Student: The target is adenosine 5'-phosphosulfate reductase from Actinomycetota: MPAEELLRWGYEDFGDKLCLTCSWQKQSSVLVHMVSELGLEIPVIELDTQLFFRETYETRDRLVERYGLTLESPQVITVAEQHKHEGPNLWETDPDRCCHIRKVEPLLEALGPYDAWISGIRRDQSPSRAATPKLQWSERYGVWKFHPLADWDEKRVWAYIQVNEIPYNPLHESGYRSIGCIPCTRPTEPDEEERAGRWAGSDKLECGIHTDTLSGATGSVAMSRDQVPGHGSGPGPTGRKETNG

The starting nanobody, numbered sequentially, is: EVQLVESGGGLVQPGGSLRLSCAASGRIESLKFMGWYRQAPGKGRELVAGINSGSKIKGYADSVKGRFTISRDNAKNTLYLQMNSLRPEDTAVYYCAFMSLVRIGGRLELISYWGQGTLVTVSS

Predicted structure:
Amino acid sequence: MPAEELLRWGYEDFGDKLCLTCSWQKQSSVLVHMVSELGLEIPVIELDTQLFFRETYETRDRLVERYGLTLESPQVITVAEQHKHEGPNLWETDPDRCCHIRKVEPLLEALGPYDAWISGIRRDQSPSRAATPKLQWSERYGVWKFHPLADWDEKRVWAYIQVNEIPYNPLHESGYRSIGCIPCTRPTEPDEEERAGRWAGSDKLECGIHTDTLSGATGSVAMSRDQVPGHGSGPGPTGRKETNG
Amino acid sequence: EVQLVESGGGLVQPGGSLRLSCAASGRIESLKFMGWYRQAPGKGRELVAGINSGSKIKGYADSVKGRFTISRDNAKNTLYLQMNSLRPEDTAVYYCAFMSLVRIGGRLELISYWGQGTLVTVSS
């Protein structure tokens, strides 16, 4: 299913129970542009770790301005408060715990009102993401996960951004192919995989928000709608039902 | 204590039908999701069908779409799986699961409840 068709289908089925996460990387630029071109109003969750590059925050502001995004920023403890309870430089000493505090826990809180979540994951990004389906059930978060760009390679992402003149994180032009928190991100060499600059010097590969493969859950799960008289299955300004199976 | 009890499994010929039931007892608060999972011998557990309590949207594995129908009876707190056009590859132990999003100690937690399973055998 093409990315645009999957986005439209998810919006029609979930209405105000659908959200989108943005990391303000190139995939975020593609997704927010697509959503805007389709005329869909989807809330955007940003996991502001308070450790992003200045360029990342500037990219967020440009995308919000251009596309009129509705942002939800879950509360995250300050870096100073984390320092108090966990010790300094937790991103070096226990990066899994750091990501849990600053990304995983806030995401679970933010996803509480939602039944479905759209991410910018692509299979091309790393070996740890190579088996990512376009649609999966997340036992960890109690939501359906949509990955509309799962089958896009990096060249397609850039071609789409260039053709549509979409704002993007300028660090991508400085050799940063994957961008996270300042202490956990470096530029990559041309022959490295896209995410090789993340958590360099550690054997950590993922922040933990997409580790739903523990149960042996398989494949894509197609969804179908219930017939609902006069309104959608949940409350919301755009709650609509779809008659396709 | 929350308990889920599956019933309706059995032996059926290919092309046959079965209806699974999952009766929930005990107090289940803040229910977010109800689903049917299956586990074939030597394989991992997979989601077969699920329904979100809030949106009432139903999801099905590709292998069962158009053949299986999930439904719920809110008054009886019971989840059903109607299985039609059964195939030998549908042979598995079927489990129901209820998932609640609850706040424990100021933190939001997703709590899963599982039944003991009911065997479905599809054989000629």

Tutor: Every structure and binding effect discussed here is computed rather than measured.

Student: The first round makes two swaps in the binder, N52L and L101Y. In CDR2, Asn52 rests against target Asp115 and hydrogen-bonds to Trp144, while Leu101 in CDR3 touches target Gly112. What happens?

Tutor: Computed binding goes down sharply, and no reliable pose emerges. Leucine cannot make asparagine's side-chain hydrogen bond, and tyrosine may be too bulky, but either swap could be responsible. The starting design remains our reference, the best so far.

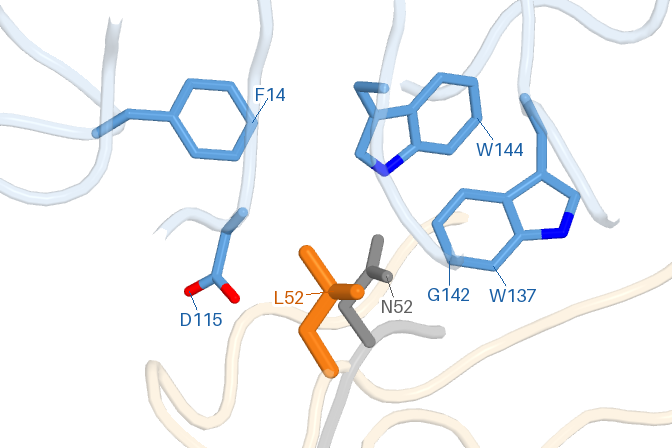
N52L near target Asp115 and Trp144, with the old side chain gray, the new one orange and target residues blue. The close-ups each come from a single predicted structure, whose polar contacts are dashed; the text counts only contacts that most of the models share.

Student: What about K32F? Lys32, in CDR1, forms a salt bridge with target Asp115 and hydrogen-bonds to the backbone of Gly112 and Tyr114.

Tutor: That is expected to hurt badly, again leaving the binder's placement uncertain. Phenylalanine offers neither a charge nor a side-chain hydrogen-bond donor, which this polar spot probably needs.

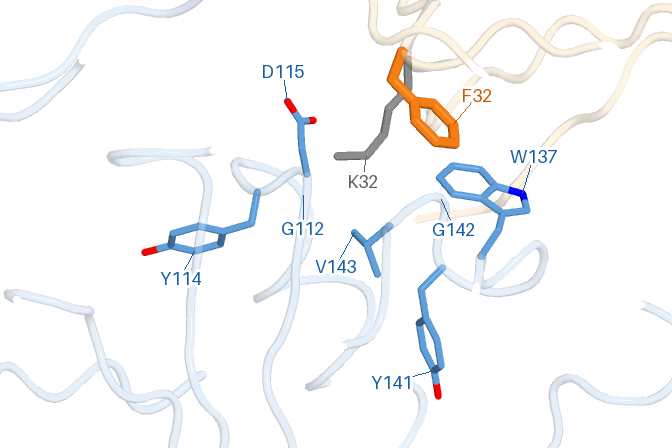
K32F overlaid on the earlier pose, near target Gly112, Tyr114 and Asp115.

Student: Now L101K with E109R, both in CDR3. Leu101 touches target Gly112, and the binder's Glu109 has no lasting contact.

Tutor: The pair is predicted to boost binding and becomes the reference. In a shifted pose, Lys101 hydrogen-bonds to the backbone of target Leu111, Gly112, Tyr114 and Gly142. Carbonyl oxygens at the end of a helix suit a positive amine, so lysine is the likelier contributor. Arg109 finds no steady partner, though its charge could still matter.

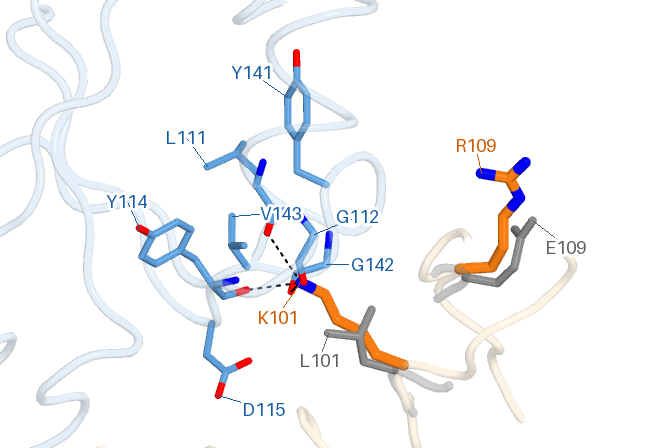
L101K and E109R, with the old binder overlaid on the new pose, near target Leu111, Gly112, Tyr114 and Gly142.

Student: And I57F? Ile57, in CDR2, lies against target Asp13, Phe14 and Leu135.

Tutor: This design is more likely to bind, by the model, and takes over as the reference. The pose adjusts, and Phe57 keeps those neighbors while also reaching target Trp144 and Arg225. The broad ring seems to fill this largely hydrophobic patch better.

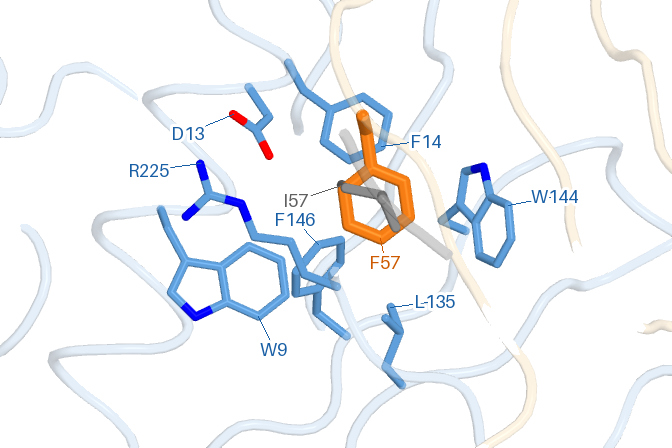
I57F among target Asp13, Phe14, Leu135, Trp144 and Arg225.

Student: What does L110T do? Leu110, in CDR3, leans on target Glu139 and Gly142.

Tutor: Computed binding stays about level, so the reference stands. Threonine only grazes the target loop from Glu139 to Gly142, suggesting that leucine's packing there adds little.

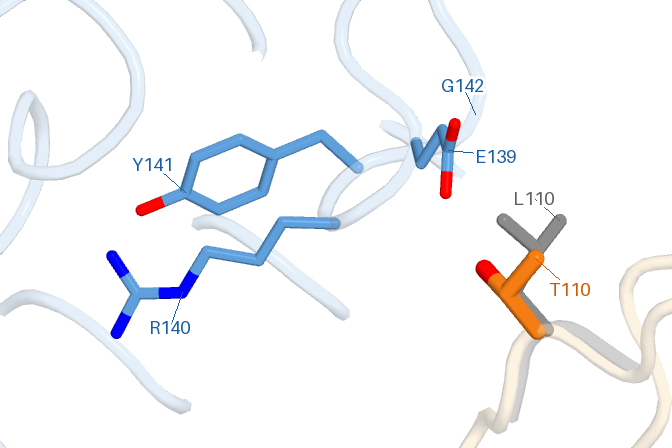
L110T beside target Glu139, Arg140, Tyr141 and Gly142.

Student: Next come F33V and G59S. Phe33, in CDR1, sits against target Trp137 and Trp144; Gly59, in CDR2, just brushes target Trp144, Met223 and Ser224.

Tutor: Together they are predicted to diminish binding greatly, and the model settles on no dependable pose. Losing the ring that meets the tryptophans is a plausible cause, though serine may share the blame.

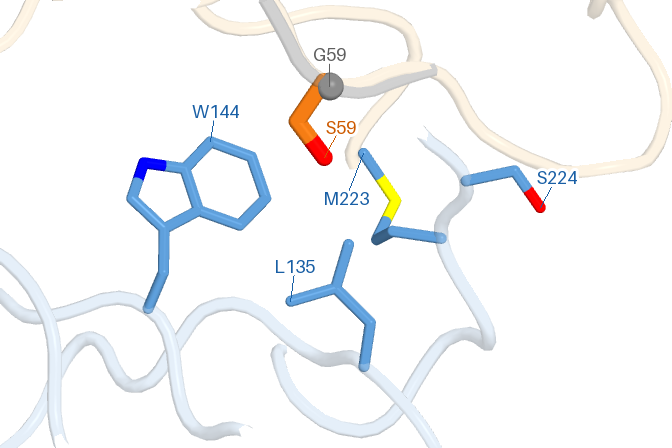
G59S overlaid on the earlier pose, near target Trp144, Met223 and Ser224.

Student: Suppose F33Y is made alone, at that same contact with target Trp137 and Trp144?

Tutor: Computed binding falls steeply. Tyr33 still touches both tryptophans, but the pose moves, and framework Tyr60 trades its backbone hydrogen bond to target Ser224 for one to Ala222. The added hydroxyl may be hard to accommodate, although the contacts don't explain so large a loss.

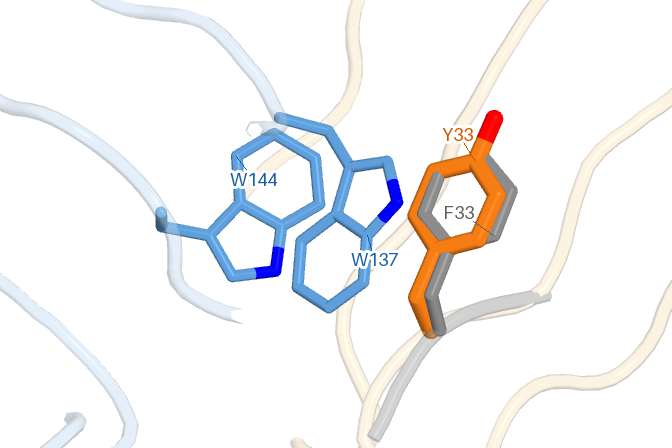
F33Y, with the old binder overlaid on the new pose, against target Trp137 and Trp144.

Student: How about G59L with G106Y? Gly59 skims target Trp144, Met223 and Ser224, and Gly106 in CDR3 hardly reaches target Glu109.

Tutor: Predicted binding is essentially unchanged, and neither swap is kept. Leu59 nestles against target Leu135, Trp137 and Trp144, while Tyr106 has no stable contact. As the pose shifts, framework Leu47 loses target Trp137 and Met223, and Asn52 loses its bond to Trp144, so gains and losses may cancel.

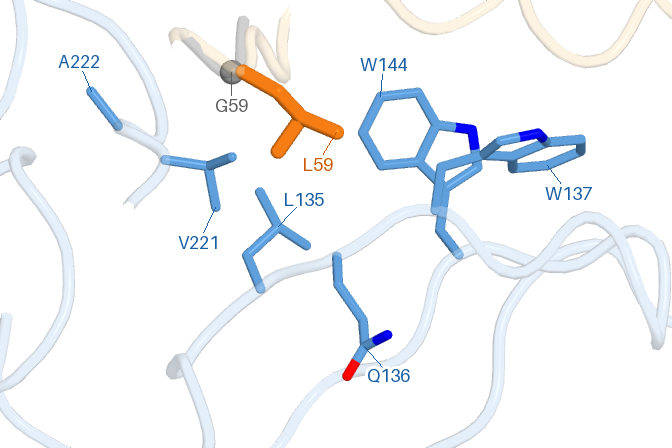
G59L, with the old binder overlaid on the new pose, near target Leu135, Trp137 and Trp144.

Student: Then F33L with N52S? Phe33 meets both target tryptophans, and Asn52 touches target Asp115 and bonds to Trp144.

Tutor: The binder is far less likely to bind, by the model, and adopts a different pose. Leu33 still reaches the tryptophans, while Ser52 hydrogen-bonds to target Asp13 instead of Trp144. The original pair may set the binder's orientation, but their roles can't be separated here.

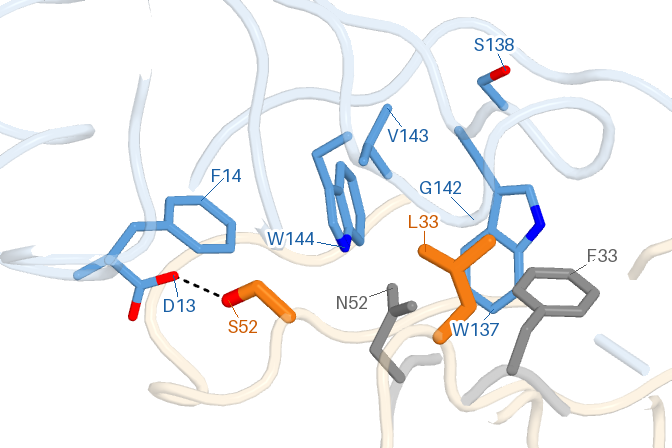
F33L and N52S near target Asp13, Phe14, Trp137 and Trp144.

Student: What about G54D, at a CDR2 position with no regular target contact?

Tutor: It is expected to make little difference, and the reference stays. Asp54 lands near target Asp115, a like charge. Perhaps the site is exposed enough for water to soften the repulsion.

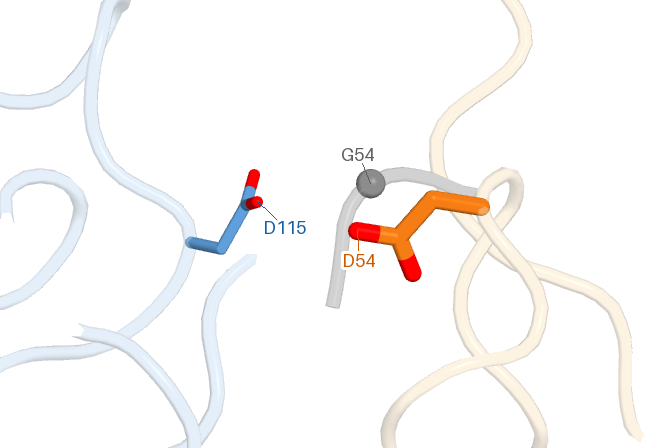
G54D beside target Asp115.

Student: And G106T, where the glycine scarcely touches target Glu109?

Tutor: Computed binding holds steady, so this swap is also left behind. Threonine makes the same glancing contact, and the position appears peripheral.

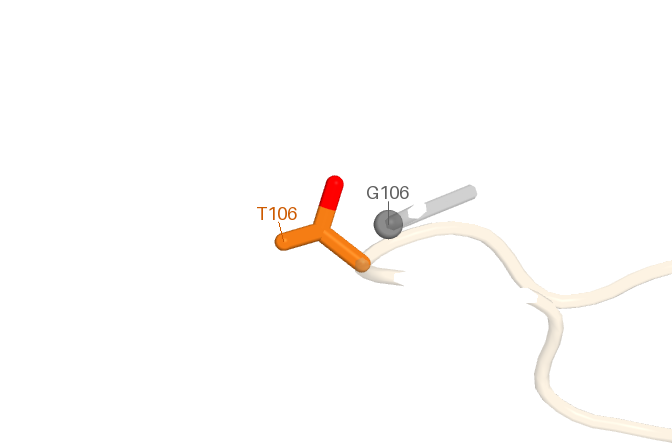
G106T, with no target residue close enough to be drawn.

Student: This round pairs K32R with S55T. Lys32 engages target Asp115 and the backbone of Gly112 and Tyr114, while Ser55 in CDR2 touches target Phe14.

Tutor: They are expected to help, giving a new reference. With a shift in pose, Arg32 keeps the salt bridge and backbone bonds and adds one to target Pro113, despite lying near the positive Lys17. Its guanidinium can donate hydrogen bonds in several directions, which probably suits this loop. Thr55 stays on target Phe14, and its extra methyl may also contribute.

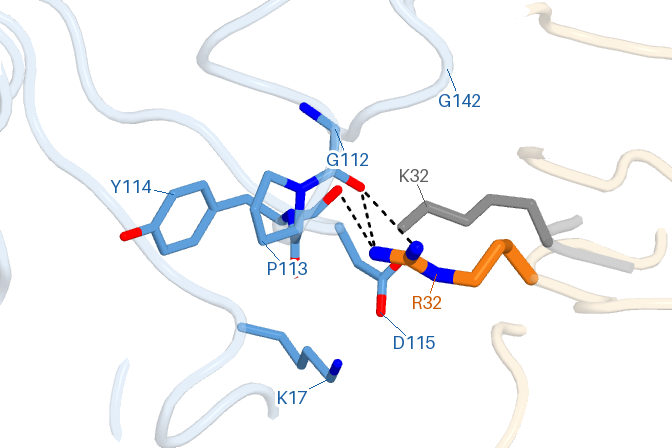
K32R near target Lys17, Gly112, Pro113, Tyr114 and Asp115.

Student: What if F33L comes with N52T? Phe33 still rests on the target tryptophans, and Asn52 contacts target Asp115 and Trp144.

Tutor: A large drop in binding is predicted. Leu33 retains both tryptophans, but Thr52 bonds to target Asp13, as serine did. The pose slips, and framework Tyr37 loses its bond to target Trp137. Touching the same tryptophans apparently isn't enough, though again neither swap is isolated.

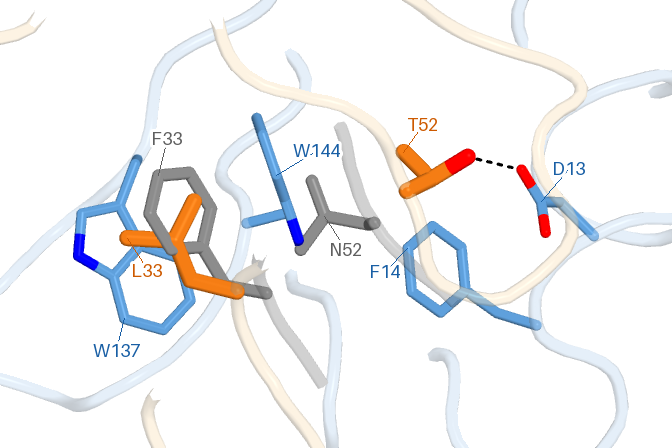
N52T and F33L, with the old binder overlaid on the new pose, near target Asp13, Phe14, Trp137 and Trp144.

Student: Now G50D and G54Y, both in CDR2. Gly50 lightly touches target Trp144, and Gly54 has no steady partner.

Tutor: Computed binding goes down a long way. Asp50 forms a salt bridge with target Arg225, and Tyr54 meets Phe14 and Asp115, but the binder shifts and Arg32 loses its bonds to target Gly112 and Pro113. The added bulk, or a charge pressed against target Trp144, may displace more valuable interactions.

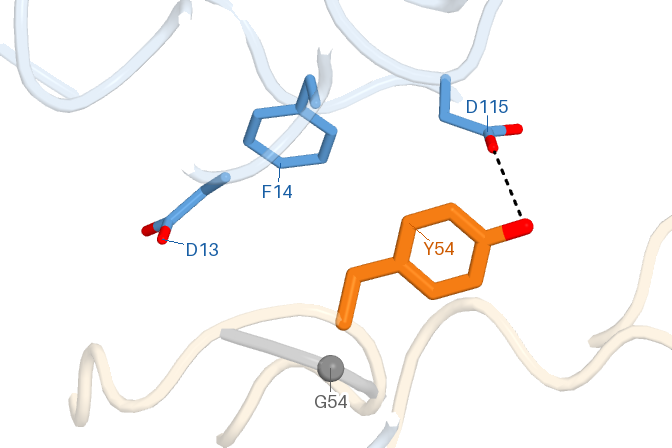
G54Y, with the old binder overlaid on the new pose, near target Asp13, Phe14 and Asp115.

Student: How do S53E and F57V fare? Ser53, in CDR2, grazes target Asp115. Phe57 now contacts target Trp9, Asp13, Phe14, Leu135, Trp144 and Arg225.

Tutor: They are predicted to diminish binding. Glu53 holds no contact, and Val57 keeps only target Asp13 and Phe14. An underfilled patch is the likely cause, although the new charge could matter too.

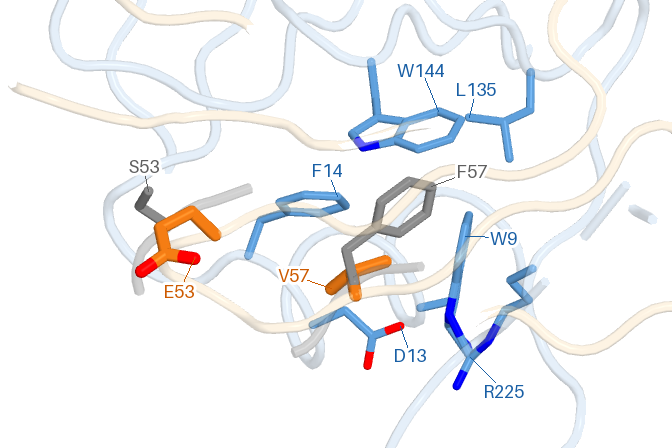
F57V and S53E, with target Trp9, Asp13, Phe14, Leu135, Trp144 and Arg225.

Student: What about L110V? In this reference, Leu110 lies against target Tyr141.

Tutor: Predicted binding hardly moves, and the reference is retained. Valine touches target Tyr141 and Gly142 in a shifted pose. As with threonine, a smaller side chain seems tolerable here.

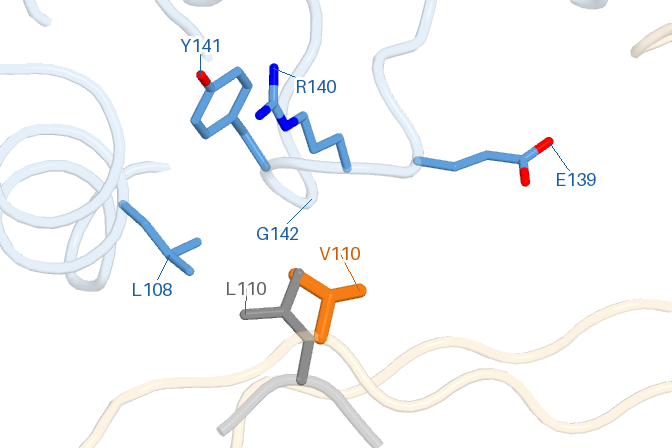
L110V beside target Tyr141 and Gly142.

Student: And F57V with G59F? Phe57 covers the patch around target Phe14, Leu135 and Trp144, whose edge Gly59 just brushes.

Tutor: The result is less likely to bind, by the model. Phe59 takes over much of the patch, and Val57 touches target Asp13 and Arg225. However, the pose shifts, costing Asn52 its bond to target Trp144 and Arg32 its bond to Pro113. The ring seems better delivered from position 57.

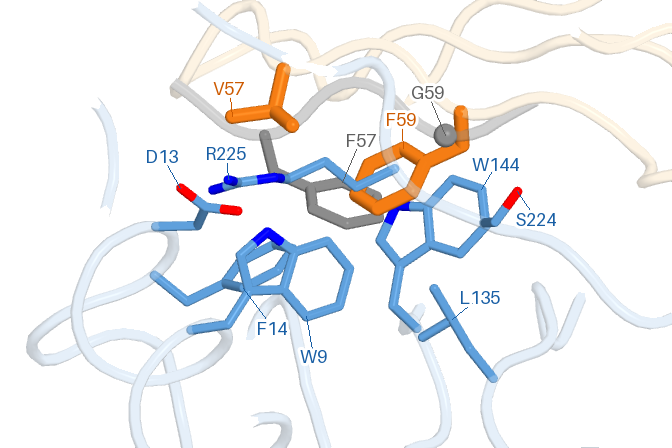
F57V and G59F among target Trp9, Phe14, Leu135, Trp144 and Arg225.

Student: Which design comes out best overall?

Tutor: The reference carrying K32R, S55T, I57F, L101K and E109R. It is far more likely to bind than the starting design, by the model, and its interface is confidently predicted.

Its sequence is: EVQLVESGGGLVQPGGSLRLSCAASGRIESLRFMGWYRQAPGKGRELVAGINSGTKFKGYADSVKGRFTISRDNAKNTLYLQMNSLRPEDTAVYYCAFMSKVRIGGRLRLISYWGQGTLVTVSS

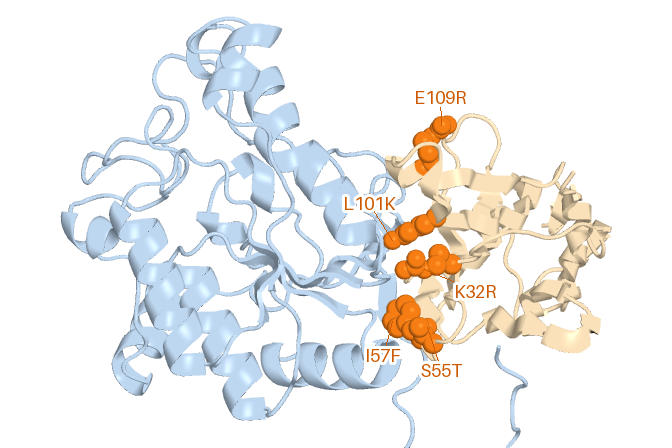
The final complex, with the target pale blue, the binder pale orange and side chains that differ from the start as orange spheres.

Student: So what does this target want from a binder?

Tutor: The predictions favor positive hydrogen-bond donors at binder positions 32 and 101: arginine for target Asp115 and the backbone from Gly112 to Tyr114, and lysine for the neighboring carbonyls. They favor phenylalanine at 33, against target Trp137 and Trp144, and at 57, on the patch around target Phe14 and Leu135. Asn52, bonded to target Trp144, looks worth keeping, though it is never changed alone. Framework Tyr37, Leu47 and Tyr60 add untested support, while positions 106 and 110 seem tolerant.

The predictions argue against losing the charge at 32, adding even a hydroxyl at 33, shrinking 57, and crowding CDR2 with side chains whose new contacts displace established ones.